User: Here are a target, PTS sugar transporter subunit IIA from Vibrionaceae, and a nanobody designed against it.

Target: MVIQISGGRVIATMHEVMVKLQENRATLQAQVDDISILAAAKMLVVSGGSINWSISLETDENVQALSDATGIAAKE

Starting nanobody: EVQLLESGGGEVQPGGSLRLSCAASGFTFSSYLMSWYRQAPGKQREWVSTIITEEYTMYAESVKGRFTISRDNAKNTLYLQMSSLRAEDTAVYYCARDDPNLFIAGGQSGDVWGQGTLVTVKP

Structure prediction before any mutation:
Amino acid sequence: MVIQISGGRVIATMHEVMVKLQENRATLQAQVDDISILAAAKMLVVSGGSINWSISLETDENVQALSDATGIAAKE
Amino acid sequence: EVQLLESGGGEVQPGGSLRLSCAASGFTFSSYLMSWYRQAPGKQREWVSTIITEEYTMYAESVKGRFTISRDNAKNTLYLQMSSLRAEDTAVYYCARDDPNLFIAGGQSGDVWGQGTLVTVKP
Repeated sequence: MVIQISGGRVIATMHEVMVKLQENRATLQAQVDDISILAAAKMLVVSGGSINWSISLETDENVQALSDATGIAAKE
Repeated sequence: EVQLLESGGGEVQPGGSLRLSCAASGFTFSSYLMSWYRQAPGKQREWVSTIITEEYTMYAESVKGRFTISRDNAKNTLYLQMSSLRAEDTAVYYCARDDPNLFIAGGQSGDVWGQGTLVTVKP
């Protein structure tokens, strides 16, 4: 699944999530076990790995698409 | 004008507790990630903790289980409850505002910073 966001794209599977940041030519990666999806804030949050990070998903559609692709239920 | 003002620092014995506060003004507080950073003398500023929502928080490994970040969006105030304090926690503690679009812990990503409040844990 590829989800478009401002400044890049989110590539999601049942195993991992990658965020490719176009201007920085950088990729952030996390295993799905380390992610949380916040519905109200519209955010992907990663903690428990080597690096903690978060990114805005911007829309409810993107929240749902990420949840469907990863199997991780969104939290309110 | 966007401003952050820390308070609550002071001297404390090892094993003691302090609560830091950060008063925010000039922006929509609830729309931003809020963070605490600290800088010990002669060291680089390091990330301590970030709060996204009242229910979603992140901590540096060195403070997990001892520090609790919280926010009160109605009062535009960020808090850091510190307990089980150790000598290595001695530092100037800074409140910072972080952008919700992209946040990477451990960097120096805050775009607005307070002046800092000194916490001294006596030997």

Where do they meet?

Advisor: On a site made mostly of β-strands. The nanobody's CDR3 forms backbone hydrogen bonds with target N52, S54 and S56, much as a neighbouring strand would. L33 in CDR1 rests on target M43, while I52, Y56 and M58 in CDR2 meet target V45, L38 and N52, respectively. Numbering is sequential along each chain, with no antibody scheme. All structures and outcomes here are computed predictions, not measurements.

User: What does N101R in CDR3 do?

Advisor: It is predicted to be tolerated, with no real gain, so the parent, meaning the best design so far, stays the same. Arginine keeps asparagine's hydrogen bond to target S56, which joins the two backbones and uses neither side chain.

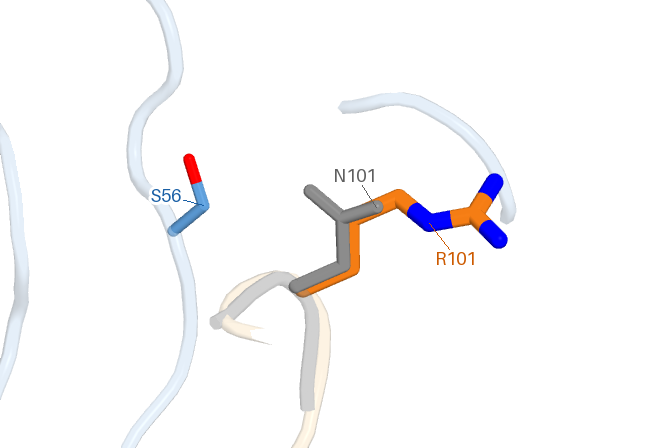
N101R beside target S56, with the old side chain gray, the new one orange and the target blue. Each close-up shows one of several predicted models, with close polar atoms joined by dashes; a bond that most other predictions lack is treated as absent in the text.

User: And I52K in CDR2 with A105Y in CDR3?

Advisor: The modelled interface deteriorates sharply. In the parent, I52 touches target V45, and A105 nestles against target N52 and bonds to its backbone. The variant has no reliable placement. A charge on a hydrophobic patch or a bulky ring could each be responsible.

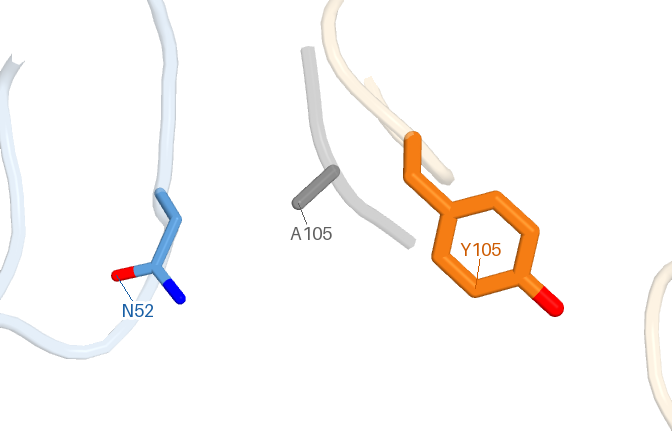
A105Y beside target N52.

User: What about P100S in CDR3?

Advisor: It scores level with the parent and is not kept. Serine preserves the backbone bond to target S56, and binder L102 gains contact with target I55. Proline's rigidity seems dispensable here.

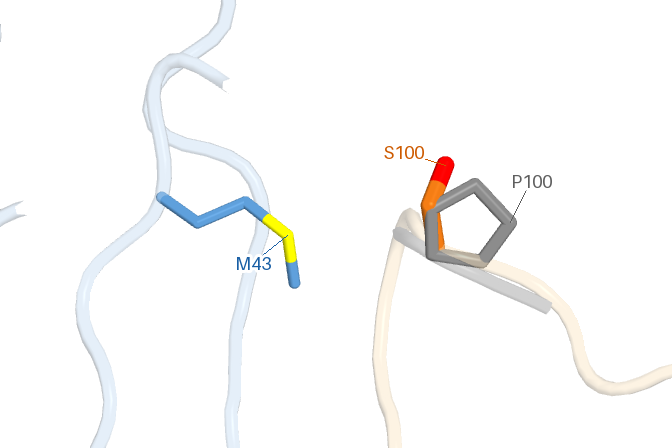
P100S near target M43.

User: How does Y56L in CDR2 fare?

Advisor: It brings a large predicted loss. Tyrosine lies against target L38, and with leucine the docking becomes uncertain. Hydrophobicity alone apparently cannot replace the broad ring and its hydroxyl.

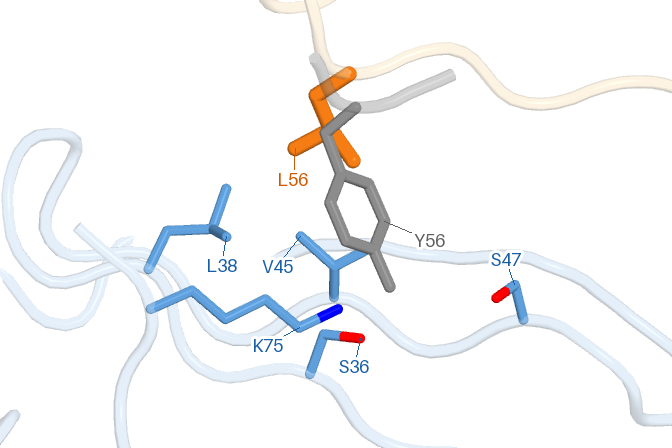
Y56L with target S36, L38 and V45.

User: Suppose M58G in CDR2 comes with L102F in CDR3?

Advisor: That design scores far below the parent and cannot be placed with confidence. Glycine removes the side chain resting on target N52, while phenylalanine enlarges one that only grazes target L21, L28, S54 and I55. Lost packing and crowding are both plausible causes.

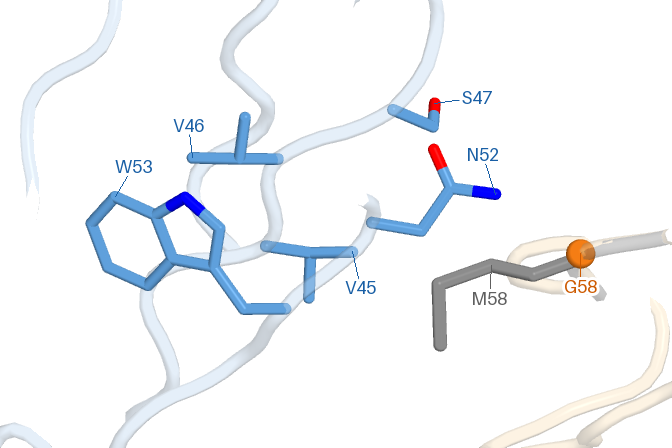
M58G overlaid on the parent's pose, near target V45, N52 and W53.

User: What happens with A105H alone?

Advisor: It is predicted to be severely damaging. Alanine fits against target N52 while bonding to its backbone, whereas histidine leaves no dependable pose. Together with the design containing A105Y, this suggests little room for a ring.

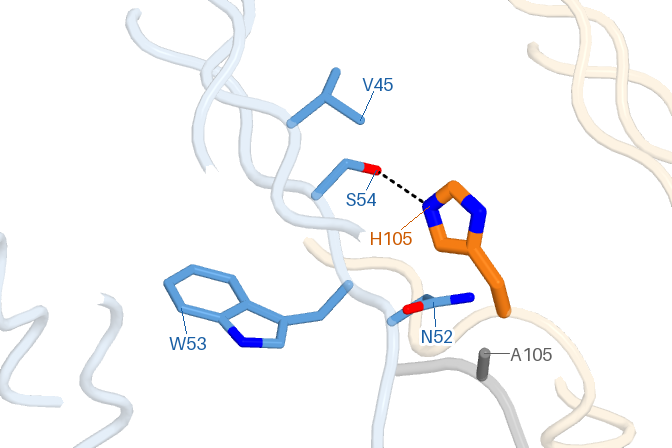
A105H among target V45, N52, W53 and S54.

User: And N101P?

Advisor: The modelled interface deteriorates badly, leaving the pose unresolved. Asparagine and arginine both allow a backbone bond to target S56. Proline lacks an amide hydrogen and restricts backbone shape, so it probably disrupts that pairing.

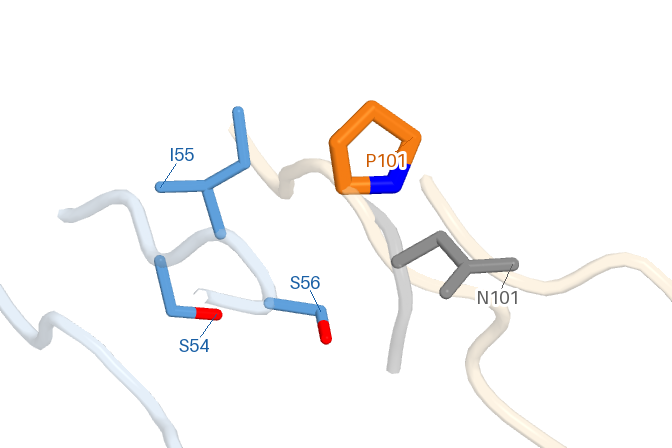
N101P alongside target S54, I55 and S56.

User: How about T53I in CDR2 plus F103N in CDR3?

Advisor: The pair gives a large predicted loss. In the parent, T53 brushes target L38 and A41, and F103 bonds to target S54 through its backbone. The variant's contacts are uncertain. Asparagine could in principle make the same bond, so the contacts do not reveal the cause.

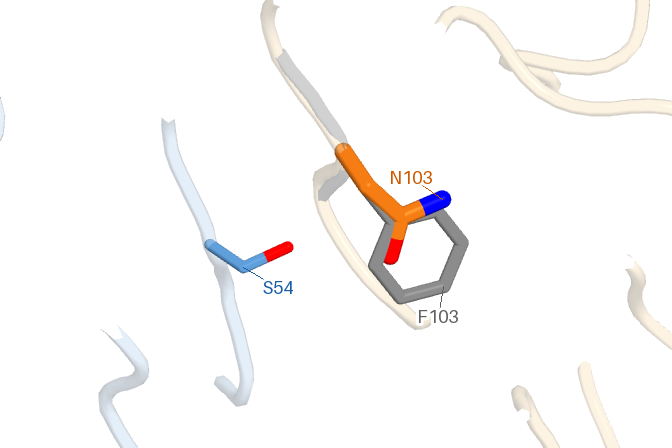
F103N beside target S54.

User: What does Y59V in CDR2 do?

Advisor: The modelled interface improves, and this design becomes the parent. Both tyrosine and valine only skim target N52, but binder L102 now packs against target I55. The effect may be indirect, although P100S adds that same contact without benefit, so it is an incomplete explanation.

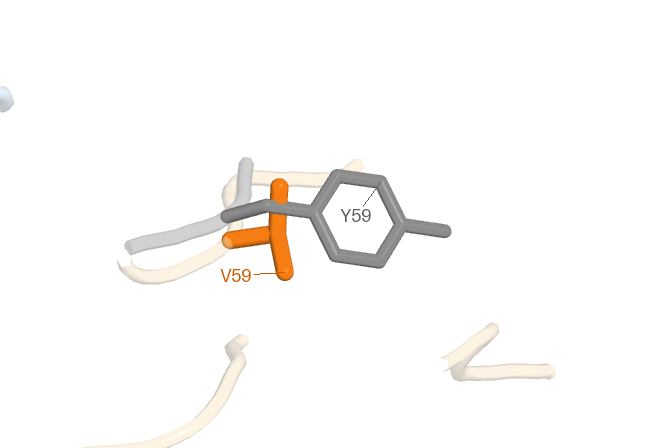
Y59V, with no target residue close enough to draw.

User: From there, what about Y56V with L102A?

Advisor: This scores far below the new parent. There, Y56 hydrogen-bonds to target S36 and lies against S36 and L38, while binder L102 contacts target L21 and I55. Shrinking both leaves no trustworthy pose, plausibly through lost packing, but their effects cannot be separated.

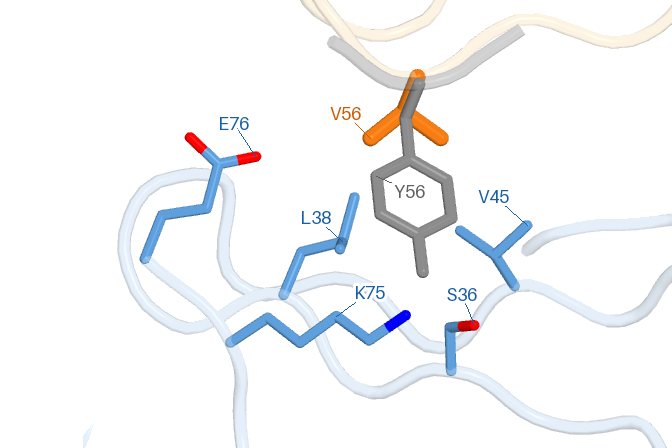
Y56V with target S36, L38 and V45.

User: And I104N in CDR3?

Advisor: A large predicted loss follows. Isoleucine sits against target W53, and with asparagine the complex is poorly defined. A polar amide probably suits this nonpolar neighbourhood badly.

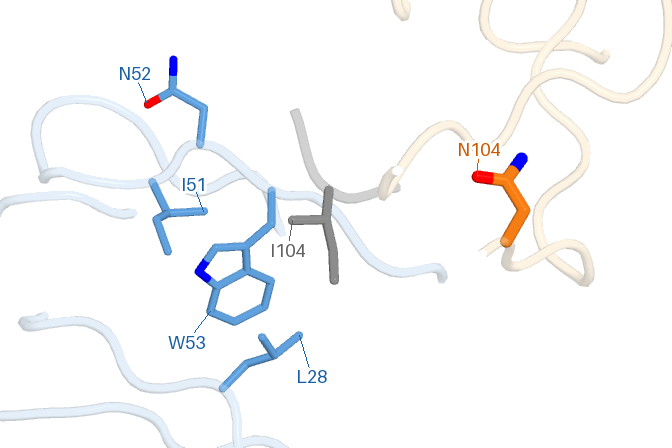
I104N overlaid on the parent's pose, near target L28, I51 and W53.

User: What of Y56N?

Advisor: It is predicted to be highly damaging, with no settled binding arrangement. Asparagine can form hydrogen bonds, but probably cannot reach target S36 while covering L38 as tyrosine does. Leucine's similar outcome suggests that the ring's size and shape matter.

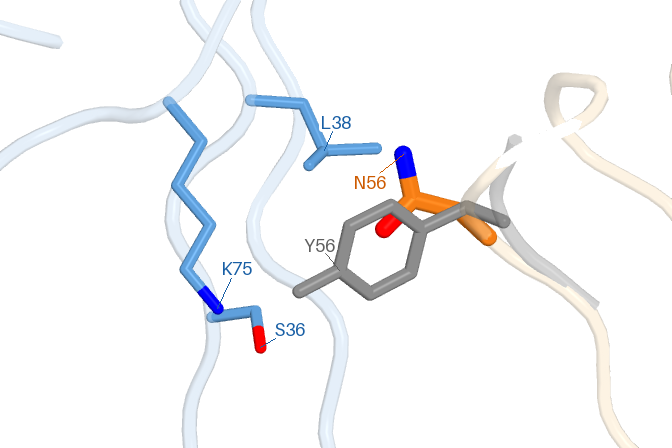
Y56N overlaid on the parent's pose, near target S36, L38 and K75.

User: How do M58L and N101V fare together?

Advisor: They are predicted to be tolerated, but offer no advantage and are not carried forward. Leucine takes over methionine's contact with target N52, and valine retains the backbone bond to target S56. Both positions appear to allow some variety.

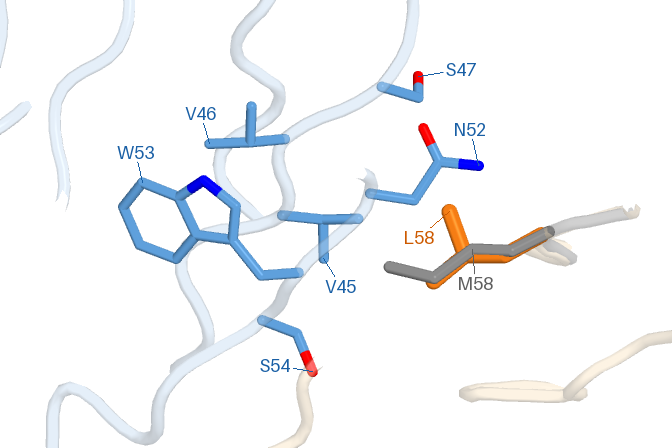
M58L near target V45, N52 and W53.

User: What about L33P in CDR1 with L102I?

Advisor: The modelled interface deteriorates greatly. The parent's L33 covers target M43 and its L102 meets target L21 and I55, but the variant cannot be positioned reliably. Proline may distort CDR1, or isoleucine's branching near the backbone may fit poorly.

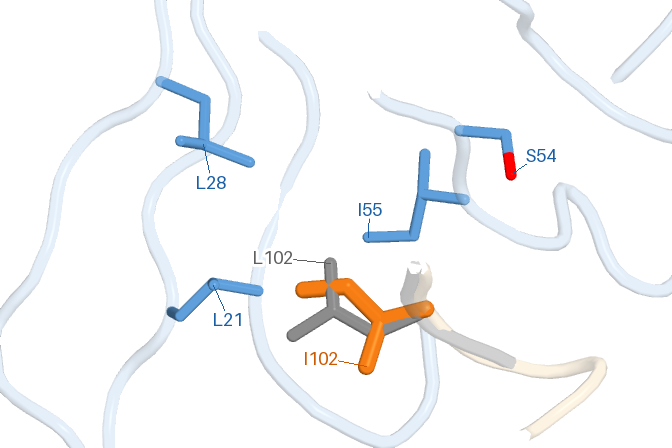
L102I among target L21, L28, S54 and I55.

User: And D99N with N101R, both in CDR3?

Advisor: This is a predicted gain, and both substitutions join Y59V in the parent. Position 99 has no steady target contact before or after, R101 keeps the backbone bond to target S56, and binder I104 gains contact with target L28. N101R alone is neutral in the starting design, which hints that removing the negative charge at 99 helps, but D99N is never seen alone.

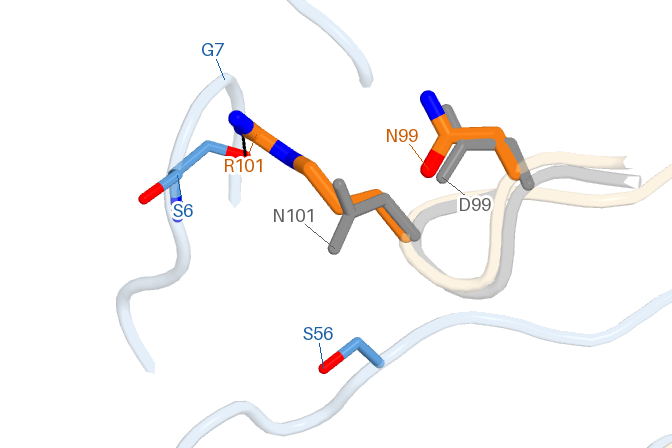
N101R and D99N with target S6, G7 and S56.

User: What does G106N in CDR3 do?

Advisor: It is predicted to be advantageous and is kept. Glycine has no stable target contact, while asparagine lightly touches target I51. Elsewhere, binder framework residue W47 gains contact with target N52. Binder M58 trades target N52 and W53 for V45, and binder I104 trades target W53 for I51. The benefit may come from this repacking more than from asparagine's own contact.

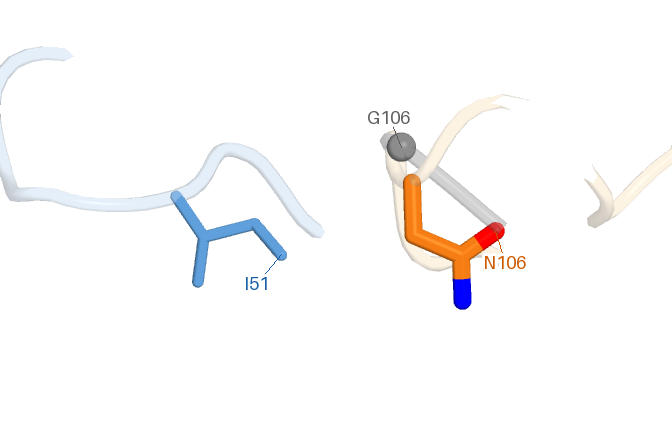
G106N beside target I51.

User: Which design is best overall?

Advisor: The one carrying Y59V, D99N, N101R and G106N. It scores far above the start, and its interface is confidently predicted.

Final nanobody: EVQLLESGGGEVQPGGSLRLSCAASGFTFSSYLMSWYRQAPGKQREWVSTIITEEYTMVAESVKGRFTISRDNAKNTLYLQMSSLRAEDTAVYYCARDNPRLFIANGQSGDVWGQGTLVTVKP

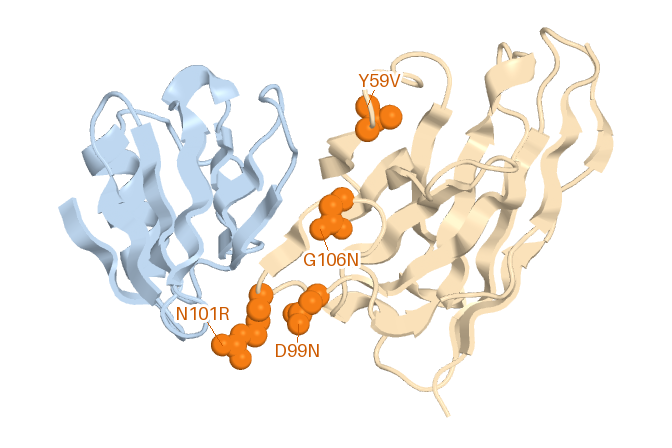
The final complex, with the target pale blue, the binder pale orange and side chains that differ from the start as orange spheres.

User: So what does this target want from a binder?

Advisor: The predictions favor a CDR3 whose backbone at 101, 103 and 105 pairs with target S56, S54 and N52. Binder position 101 accepts asparagine, arginine or valine, while 105 appears to need something small. Between them, hydrophobic L102 and I104 cover target I55 and I51.

Around that stretch, the favored binder keeps tyrosine at 56 against target S36, L38 and V45. Its nonpolar L33 meets target M43, its I52 and M58 meet target V45, and its W47 rests on target N52. The predicted gains all involve positions with little direct contact, namely 59, 99 and 106.

The predictions argue against proline at 101, rings at 105, a polar amide at 104 and smaller replacements for Y56. Lysine at 52, glycine at 58, proline at 33 and changes at 53, 102 or 103 also warrant caution, though that evidence comes only from paired substitutions.